Q: Which surface of the target, a nitrogen fixation protein from Pseudomonadota, does this 74-residue minibinder cover?

Target sequence: MKIGVTSQNLRTITGHASKARSFLMYEWTAEQAVQSVEPLELSMEMSIHAWDKRGDHPLLALDYLITGPCGKSFINQMKQYGVRVRTTDETDPLLAVQQLVAAVVPWAANPVRGA

Starting binder: QNSSLTAKYLKAFEQNPEETMEELFKQLKKAMGREKFKKFMSAFVAVFTKMSPEERKKAVKELVELLERLKAAQ

Computed backbone of the complex, before any changes:
């Protein structure tokens, strides 16, 4: 599970995700839990706002993007690429990632009977 | 032994576990305060994500009981 956090200062969660160029990056695995990985820095022309919509985009590798306030058009755009955007008033990136992971880690729809 | 609040959360957890956990964490954050909730989450997420479905249901019950104690102390 790959999780990005919009962070223009690389310290707190920031908004304006479509124009943002800097993202804190996290991975969750069952073996290693939540791990911080190398931040993503986009060139000016590769912000979602400026992107020409051709070829690959580094943000499209994410399962989730956590951001401060952003427009519904951005959320819908990222959803079409398979990226689930979550907005928050939380400022701490690691805390927001931990809350997300604890809530969305796969839960069996039908638990095995026999316990 | 289940309070009415515990029964409500457990039913919601069976029906919609993701939304129920999001709401429960929101309430715990409000009741604990941000700094205590941050310490709790740093320990809890690693343990909770390794739990079986049955263990997670027990954990949800324990979290609701904690929430009740915190609300009673306010």
């Amino acid at each position: 599970m790959k999780i990005g956090v919009t962070s223009q200062n690389l310290r707190t969660i920031t908004g304006h995700a479509s124009k943002a160029r800097s993202f804190l990056m996290y991975e969750w695995t069952a073996e290693q839990a939540v791990q911080s990985v190398e931040p993503l820095e986009l060139s000016m022309e590769m912000s979602i706002h400026a992107w020409d919509k051709r070829g690959d985009h580094p943000l499209l590798a994410l399962d989730y993007l956590i951001t401060g306030p952003c427009g519904k058009s951005f959320i819908n755009q990222m959803k079409q690429y398979g990226v689930r955007v979550r907005t928050t008033d939380e400022t701490d990136p690691l805390l927001a990632v931990q809350q997300l992971v604890a809530a969305v880690v796969p839960w069996a729809a039908n638990p095995v009977r026999g316990a | 032994q289940n309070s009415s609040l515990t029964a409500k959360y457990l039913k919601a957890f069976e029906q919609n576990p993701e939304e129920t956990m999001e709401e429960l964490f929101k309430q715990l954050k409000k009741a604990m305060g941000r700094e205590k909730f941050k310490k709790f989450m740093s320990a809890f997420v690693a343990v909770f994500t390794k739990m079986s479905p049955e263990e997670r249901k027990k954990a949800v019950k324990e979290l609701v009981e904690l929430l009740e104690r915190l609300k009673a102390a306010q």

A: It covers the target helix from Leu95 to Val104, the nearby charges of Arg86, Glu90 and Asp92, and the loop from Val105 to Trp107, mainly using its own second and third helices. All structures and binding effects here are predicted, not measured.

Q: The starting binder is our working design. What do K29F, V45L and P53V do to it?

A: This trial is predicted to destabilize the complex greatly. Binder Lys29 originally pairs with target Glu90, Val45 sits against the target helix, and Pro53 has no lasting contact. The variant cannot be placed reliably on the target, so the cause stays open.

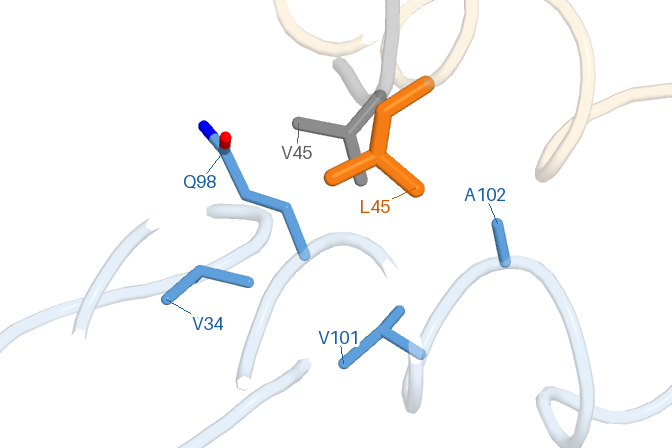
V45L beside target Gln98, Val101 and Ala102, with the old side chain gray, the new one orange and target residues blue. In every panel, a dashed line is a polar contact in that particular model; the text counts only contacts that most of the models share.

Q: What about F13Y with E22W?

A: The pair is predicted to destabilize the complex. Binder position 13, in the first helix, loses target Trp107. Trp22 lies against target Arg86, Gln99 and Leu100 but cannot form glutamate's salt bridge to Arg86, which binder Glu19 picks up. Either substitution could be responsible.

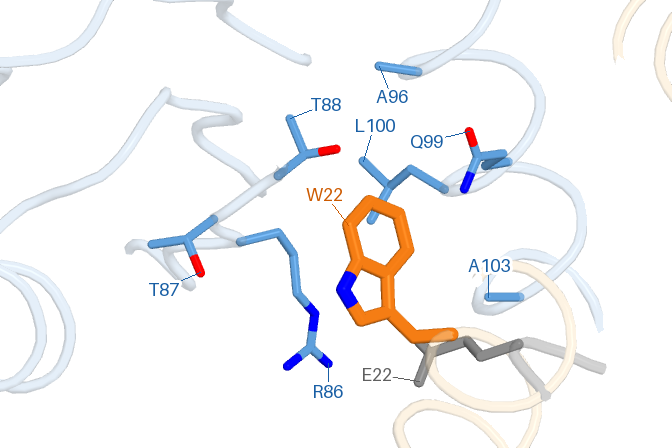
E22W near target Arg86, Gln99 and Leu100.

Q: And R34Y, in the third helix?

A: It is predicted to stabilize the complex greatly, and joins the working design. Arginine forms a salt bridge with target Glu90 and a hydrogen bond with Thr91. Tyrosine hydrogen-bonds to Glu90 and rests against both it and target Leu95. Its ring probably helps by covering nonpolar surface while its hydroxyl suits the acidic loop.

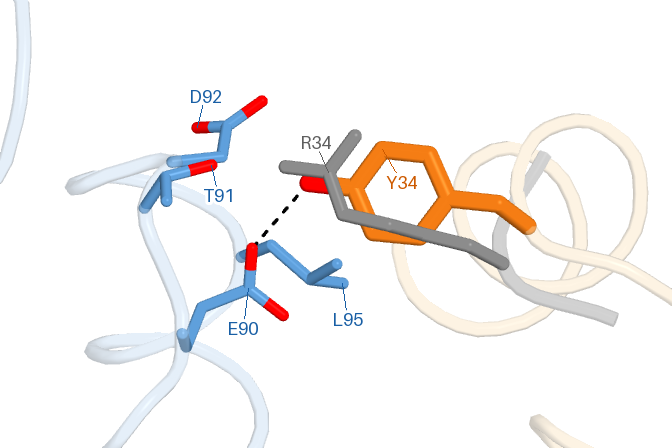
R34Y among target Glu90, Thr91, Asp92 and Leu95.

Q: How do F25Y, K38R and F48Q fare?

A: They are predicted to destabilize the complex severely. Binder Tyr25 and Gln48 both hydrogen-bond to the backbone of target Ala102, where the phenylalanines packed. Arg38 loses lysine's salt bridge to target Asp92, and the binder shifts. The new bonds may not repay the cost of burying polar groups.

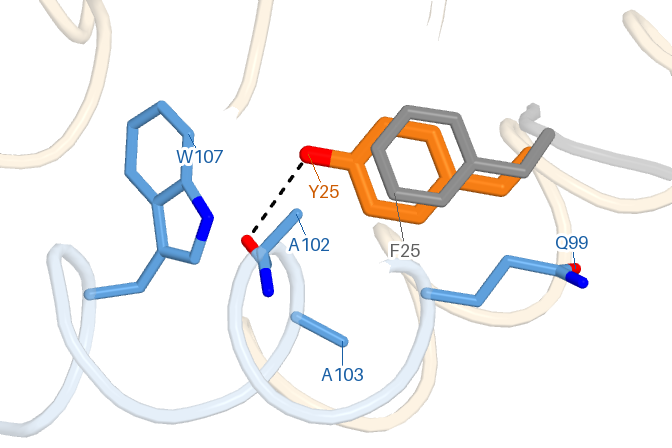
F25Y near target Gln99, Ala102 and Ala103.

Q: What happens with F13Y and F25L?

A: Together they are predicted to stabilize the complex, and both are kept. Binder Tyr13 grazes target Trp107, which Phe13 no longer steadily reaches after R34Y. Leu25 retains target Gln99 but gives up Ala102. These contacts do not readily explain the gain.

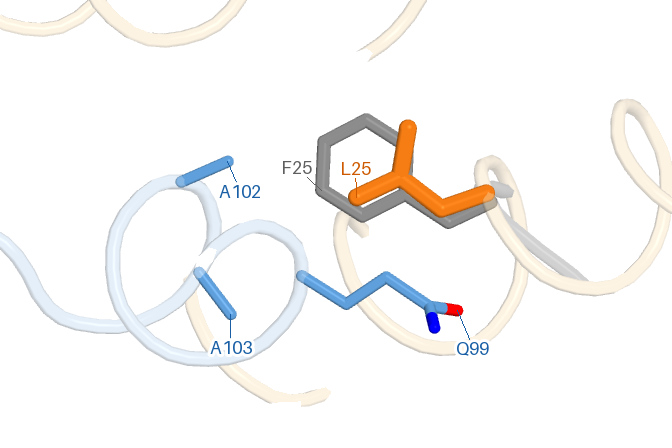
F25L beside target Gln99, Ala102 and Ala103.

Q: And S42N with F48V?

A: Predicted stability is about the same, so neither is adopted. Binder Asn42 turns a marginal contact with target Gln98 into a hydrogen bond, while Val48 meets target Ala102 as phenylalanine does.

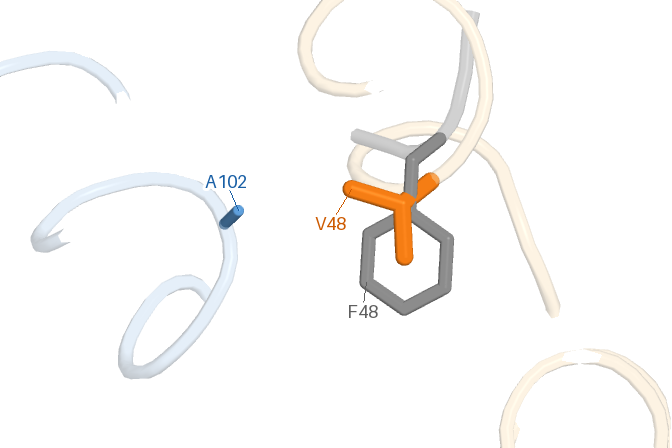
F48V next to target Ala102.

Q: What if S42N comes with S4P?

A: The complex is predicted to be about as stable, and the working design stands. Binder position 4 stays off the target. The hydrogen bond to target Gln98 reappears, perhaps merely replacing one with water.

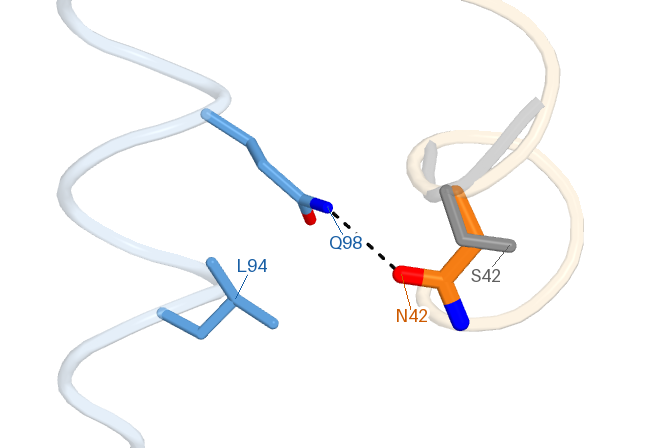
S42N near target Leu94 and Gln98.

Q: What do the reversions L25F and Y34R do?

A: They are predicted to destabilize the complex. Binder Phe25 regains target Ala102, while Arg34 recovers its polar links to target Glu90 and Thr91 but leaves Leu95. That fits a benefit from the tyrosine ring, though position 25 may contribute.

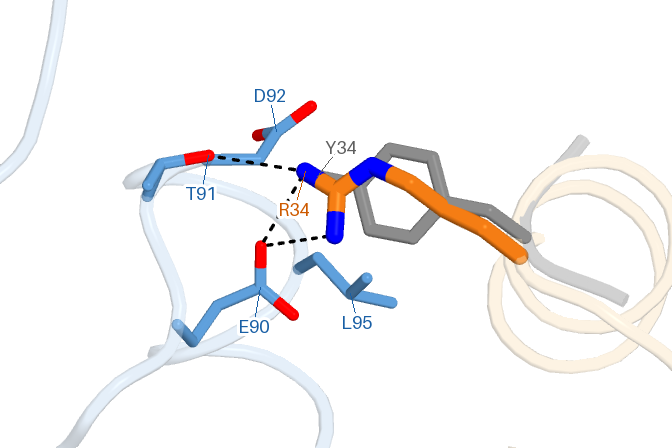
Y34R among target Glu90, Thr91, Asp92 and Leu95.

Q: And F48V alone?

A: It leaves predicted stability essentially unchanged and is set aside. Either side chain reaches target Ala102, so a large ring seems unnecessary. Binder Tyr34 also moves its hydrogen bond from target Glu90 to Asp92.

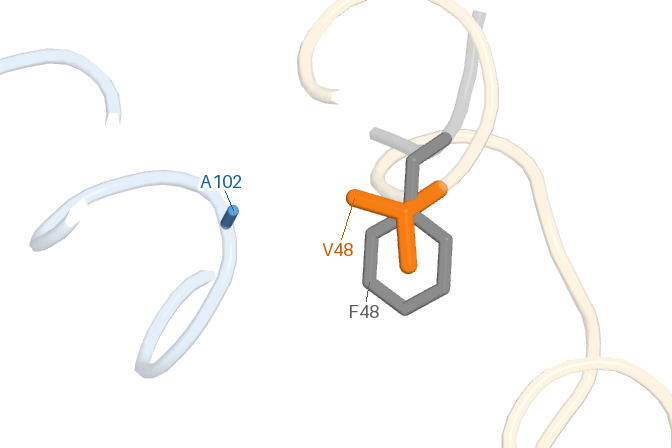
F48V beside target Ala102.

Q: How about Y34R, F37Y and F48W?

A: This combination is predicted to destabilize the complex. Binder Tyr37 and Trp48 keep the old packing and add hydrogen bonds to target Gln99 and the Ala102 backbone, respectively. However, position 34 loses target Leu95 and binder Leu25 loses Gln99, which may outweigh those bonds.

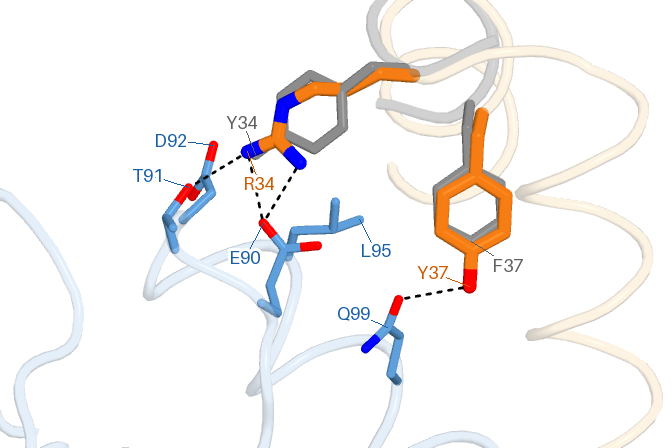
Y34R and F37Y near target Glu90, Leu95 and Gln99.

Q: What comes of E22D, M41L and F44M?

A: They are predicted to destabilize the complex sharply. Binder Asp22 gains a salt bridge to target Arg86, Leu41 keeps methionine's partners, target Leu95, Gln98 and Gln99, and position 44 still only skims target Ala102. The contacts leave the loss unexplained, although branched leucine might fit less well than flexible methionine.

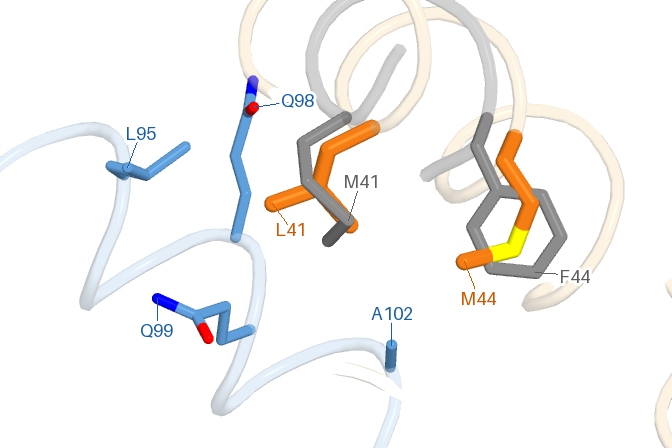
M41L and F44M by target Leu95, Gln98, Gln99 and Ala102.

Q: And the charge reversal K39E?

A: Stability is predicted to hold about level, and it is not kept. Neither side chain steadily engages the target, which probably makes the charge unimportant.

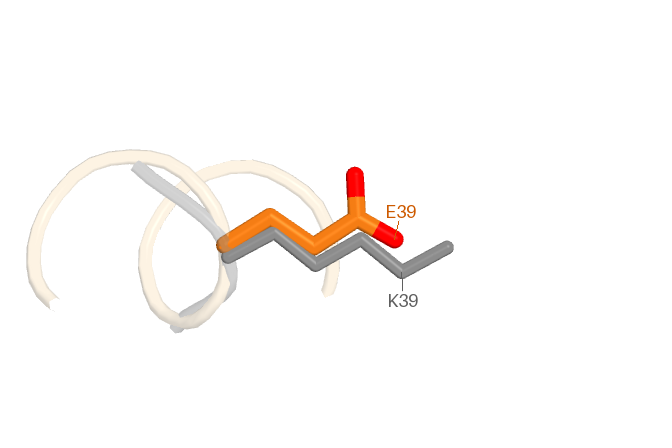
K39E, with no target residue close enough to draw.

Q: What about F37L with V45T?

A: This trial is predicted to destabilize the complex greatly. Binder Leu37 holds target Leu95 but loses Gln99. Thr45 keeps valine's contacts with target Gln98, Val101 and Ala102 and hydrogen-bonds to the Gln98 backbone. Reduced coverage, a hydroxyl in a largely nonpolar spot, or both could be costly.

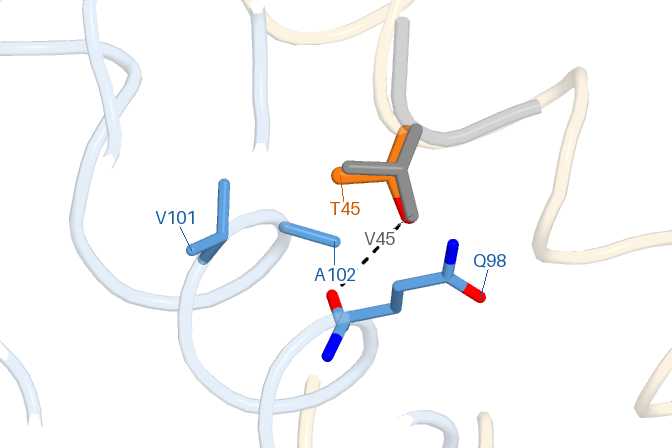
V45T against target Gln98, Val101 and Ala102.

Q: What does S4P do alone?

A: Predicted stability hardly moves, so serine stays. Neither residue makes a lasting target contact, and proline may be tolerated because it lies near the start of the binder's first helix.

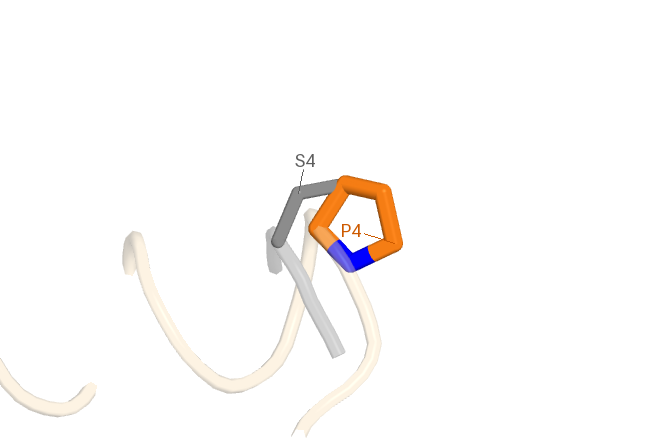
S4P, with no target residue within drawing range.

Q: And P17D, K50S and P53G?

A: These substitutions are predicted to destabilize the complex. Binder positions 17 and 50 lose faint contacts with target Ala103 and Ala30. Target Trp107 loses its packing against binder Pro53 and Arg56. That could account for the result, as could glycine loosening the fourth helix.

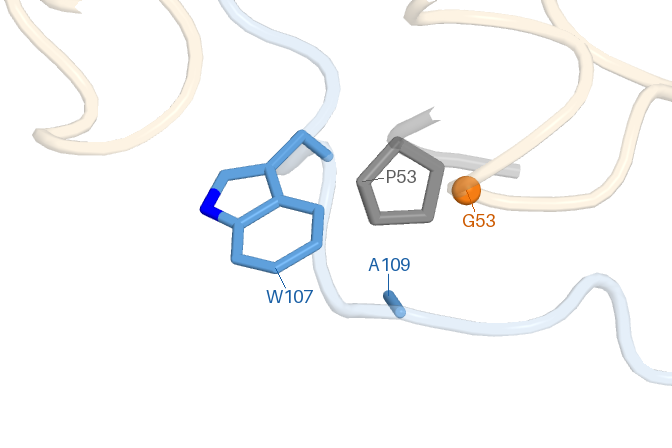
P53G near target Trp107 and Ala109.

Q: How do M21Q, K38A and R56Q turn out?

A: They are predicted to destabilize the complex severely. Binder position 21 loses target Ala102, and Ala38 cannot pair with target Asp92. Gln56 touches target Pro106 but lacks arginine's hydrogen bond to the Val105 backbone and its contact with Trp107. With three regions altered, no single cause can be assigned.

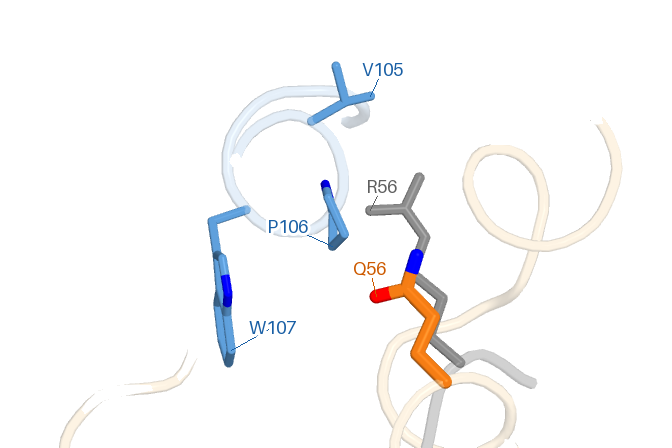
R56Q beside target Val105, Pro106 and Trp107.

Q: What about E22T, F48V and K57T?

A: The set is predicted to stabilize the complex and enters the working design. Direct contacts change little: binder position 22 still brushes target Ala103, 48 still meets Ala102, and 57 has no steady partner. Elsewhere, binder Phe44 settles onto Ala102, and Tyr34 moves from target Glu90 to Asp92, which loses its salt bridge with binder Lys38. Since F48V alone is neutral, the gain probably needs at least one threonine, but its mechanism is unclear.

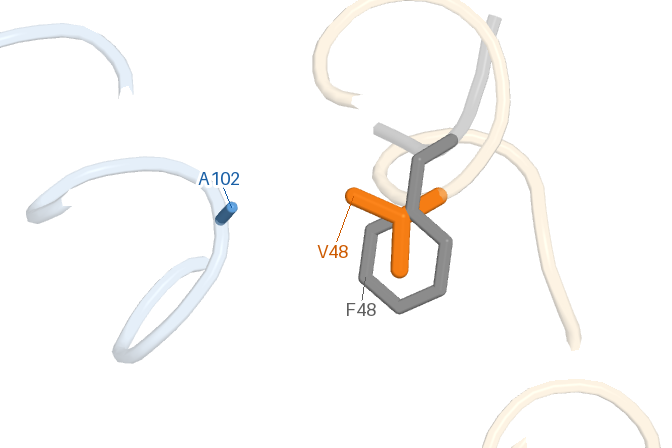
F48V alongside target Ala102.

Q: Which design is best overall?

A: The one carrying F13Y, E22T, F25L, R34Y, F48V and K57T, which together are predicted to stabilize the complex greatly relative to the start.

Its sequence: QNSSLTAKYLKAYEQNPEETMTELLKQLKKAMGYEKFKKFMSAFVAVVTKMSPEERTKAVKELVELLERLKAAQ

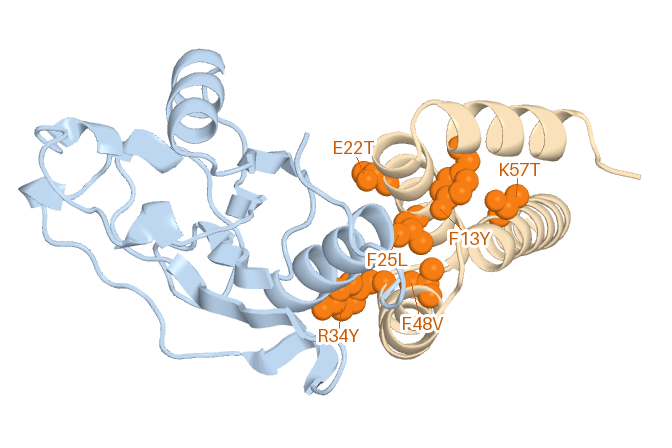
The whole final complex, with the target pale blue, the binder pale orange and side chains that differ from the start as orange spheres.

Q: What does this target want from a binder?

A: The predictions most clearly favor tyrosine at binder position 34, covering target Leu95 while hydrogen-bonding to Glu90 or Asp92. Along the target helix they favor nonpolar side chains: binder Met21, Leu25, Phe37, Met41, Phe44 and Val45, with valine or phenylalanine at 48. At the edges, the favored design pairs binder Glu18 with target Arg86 and binder Lys29 with target Glu90, while its Pro53 and Arg56 hold the target's Trp107 loop.

The predictions disfavor putting polar groups into the central patch, even when they add hydrogen bonds, and stripping contacts from that loop. Both cautions rest on grouped substitutions, so they apply more firmly to regions than to single residues.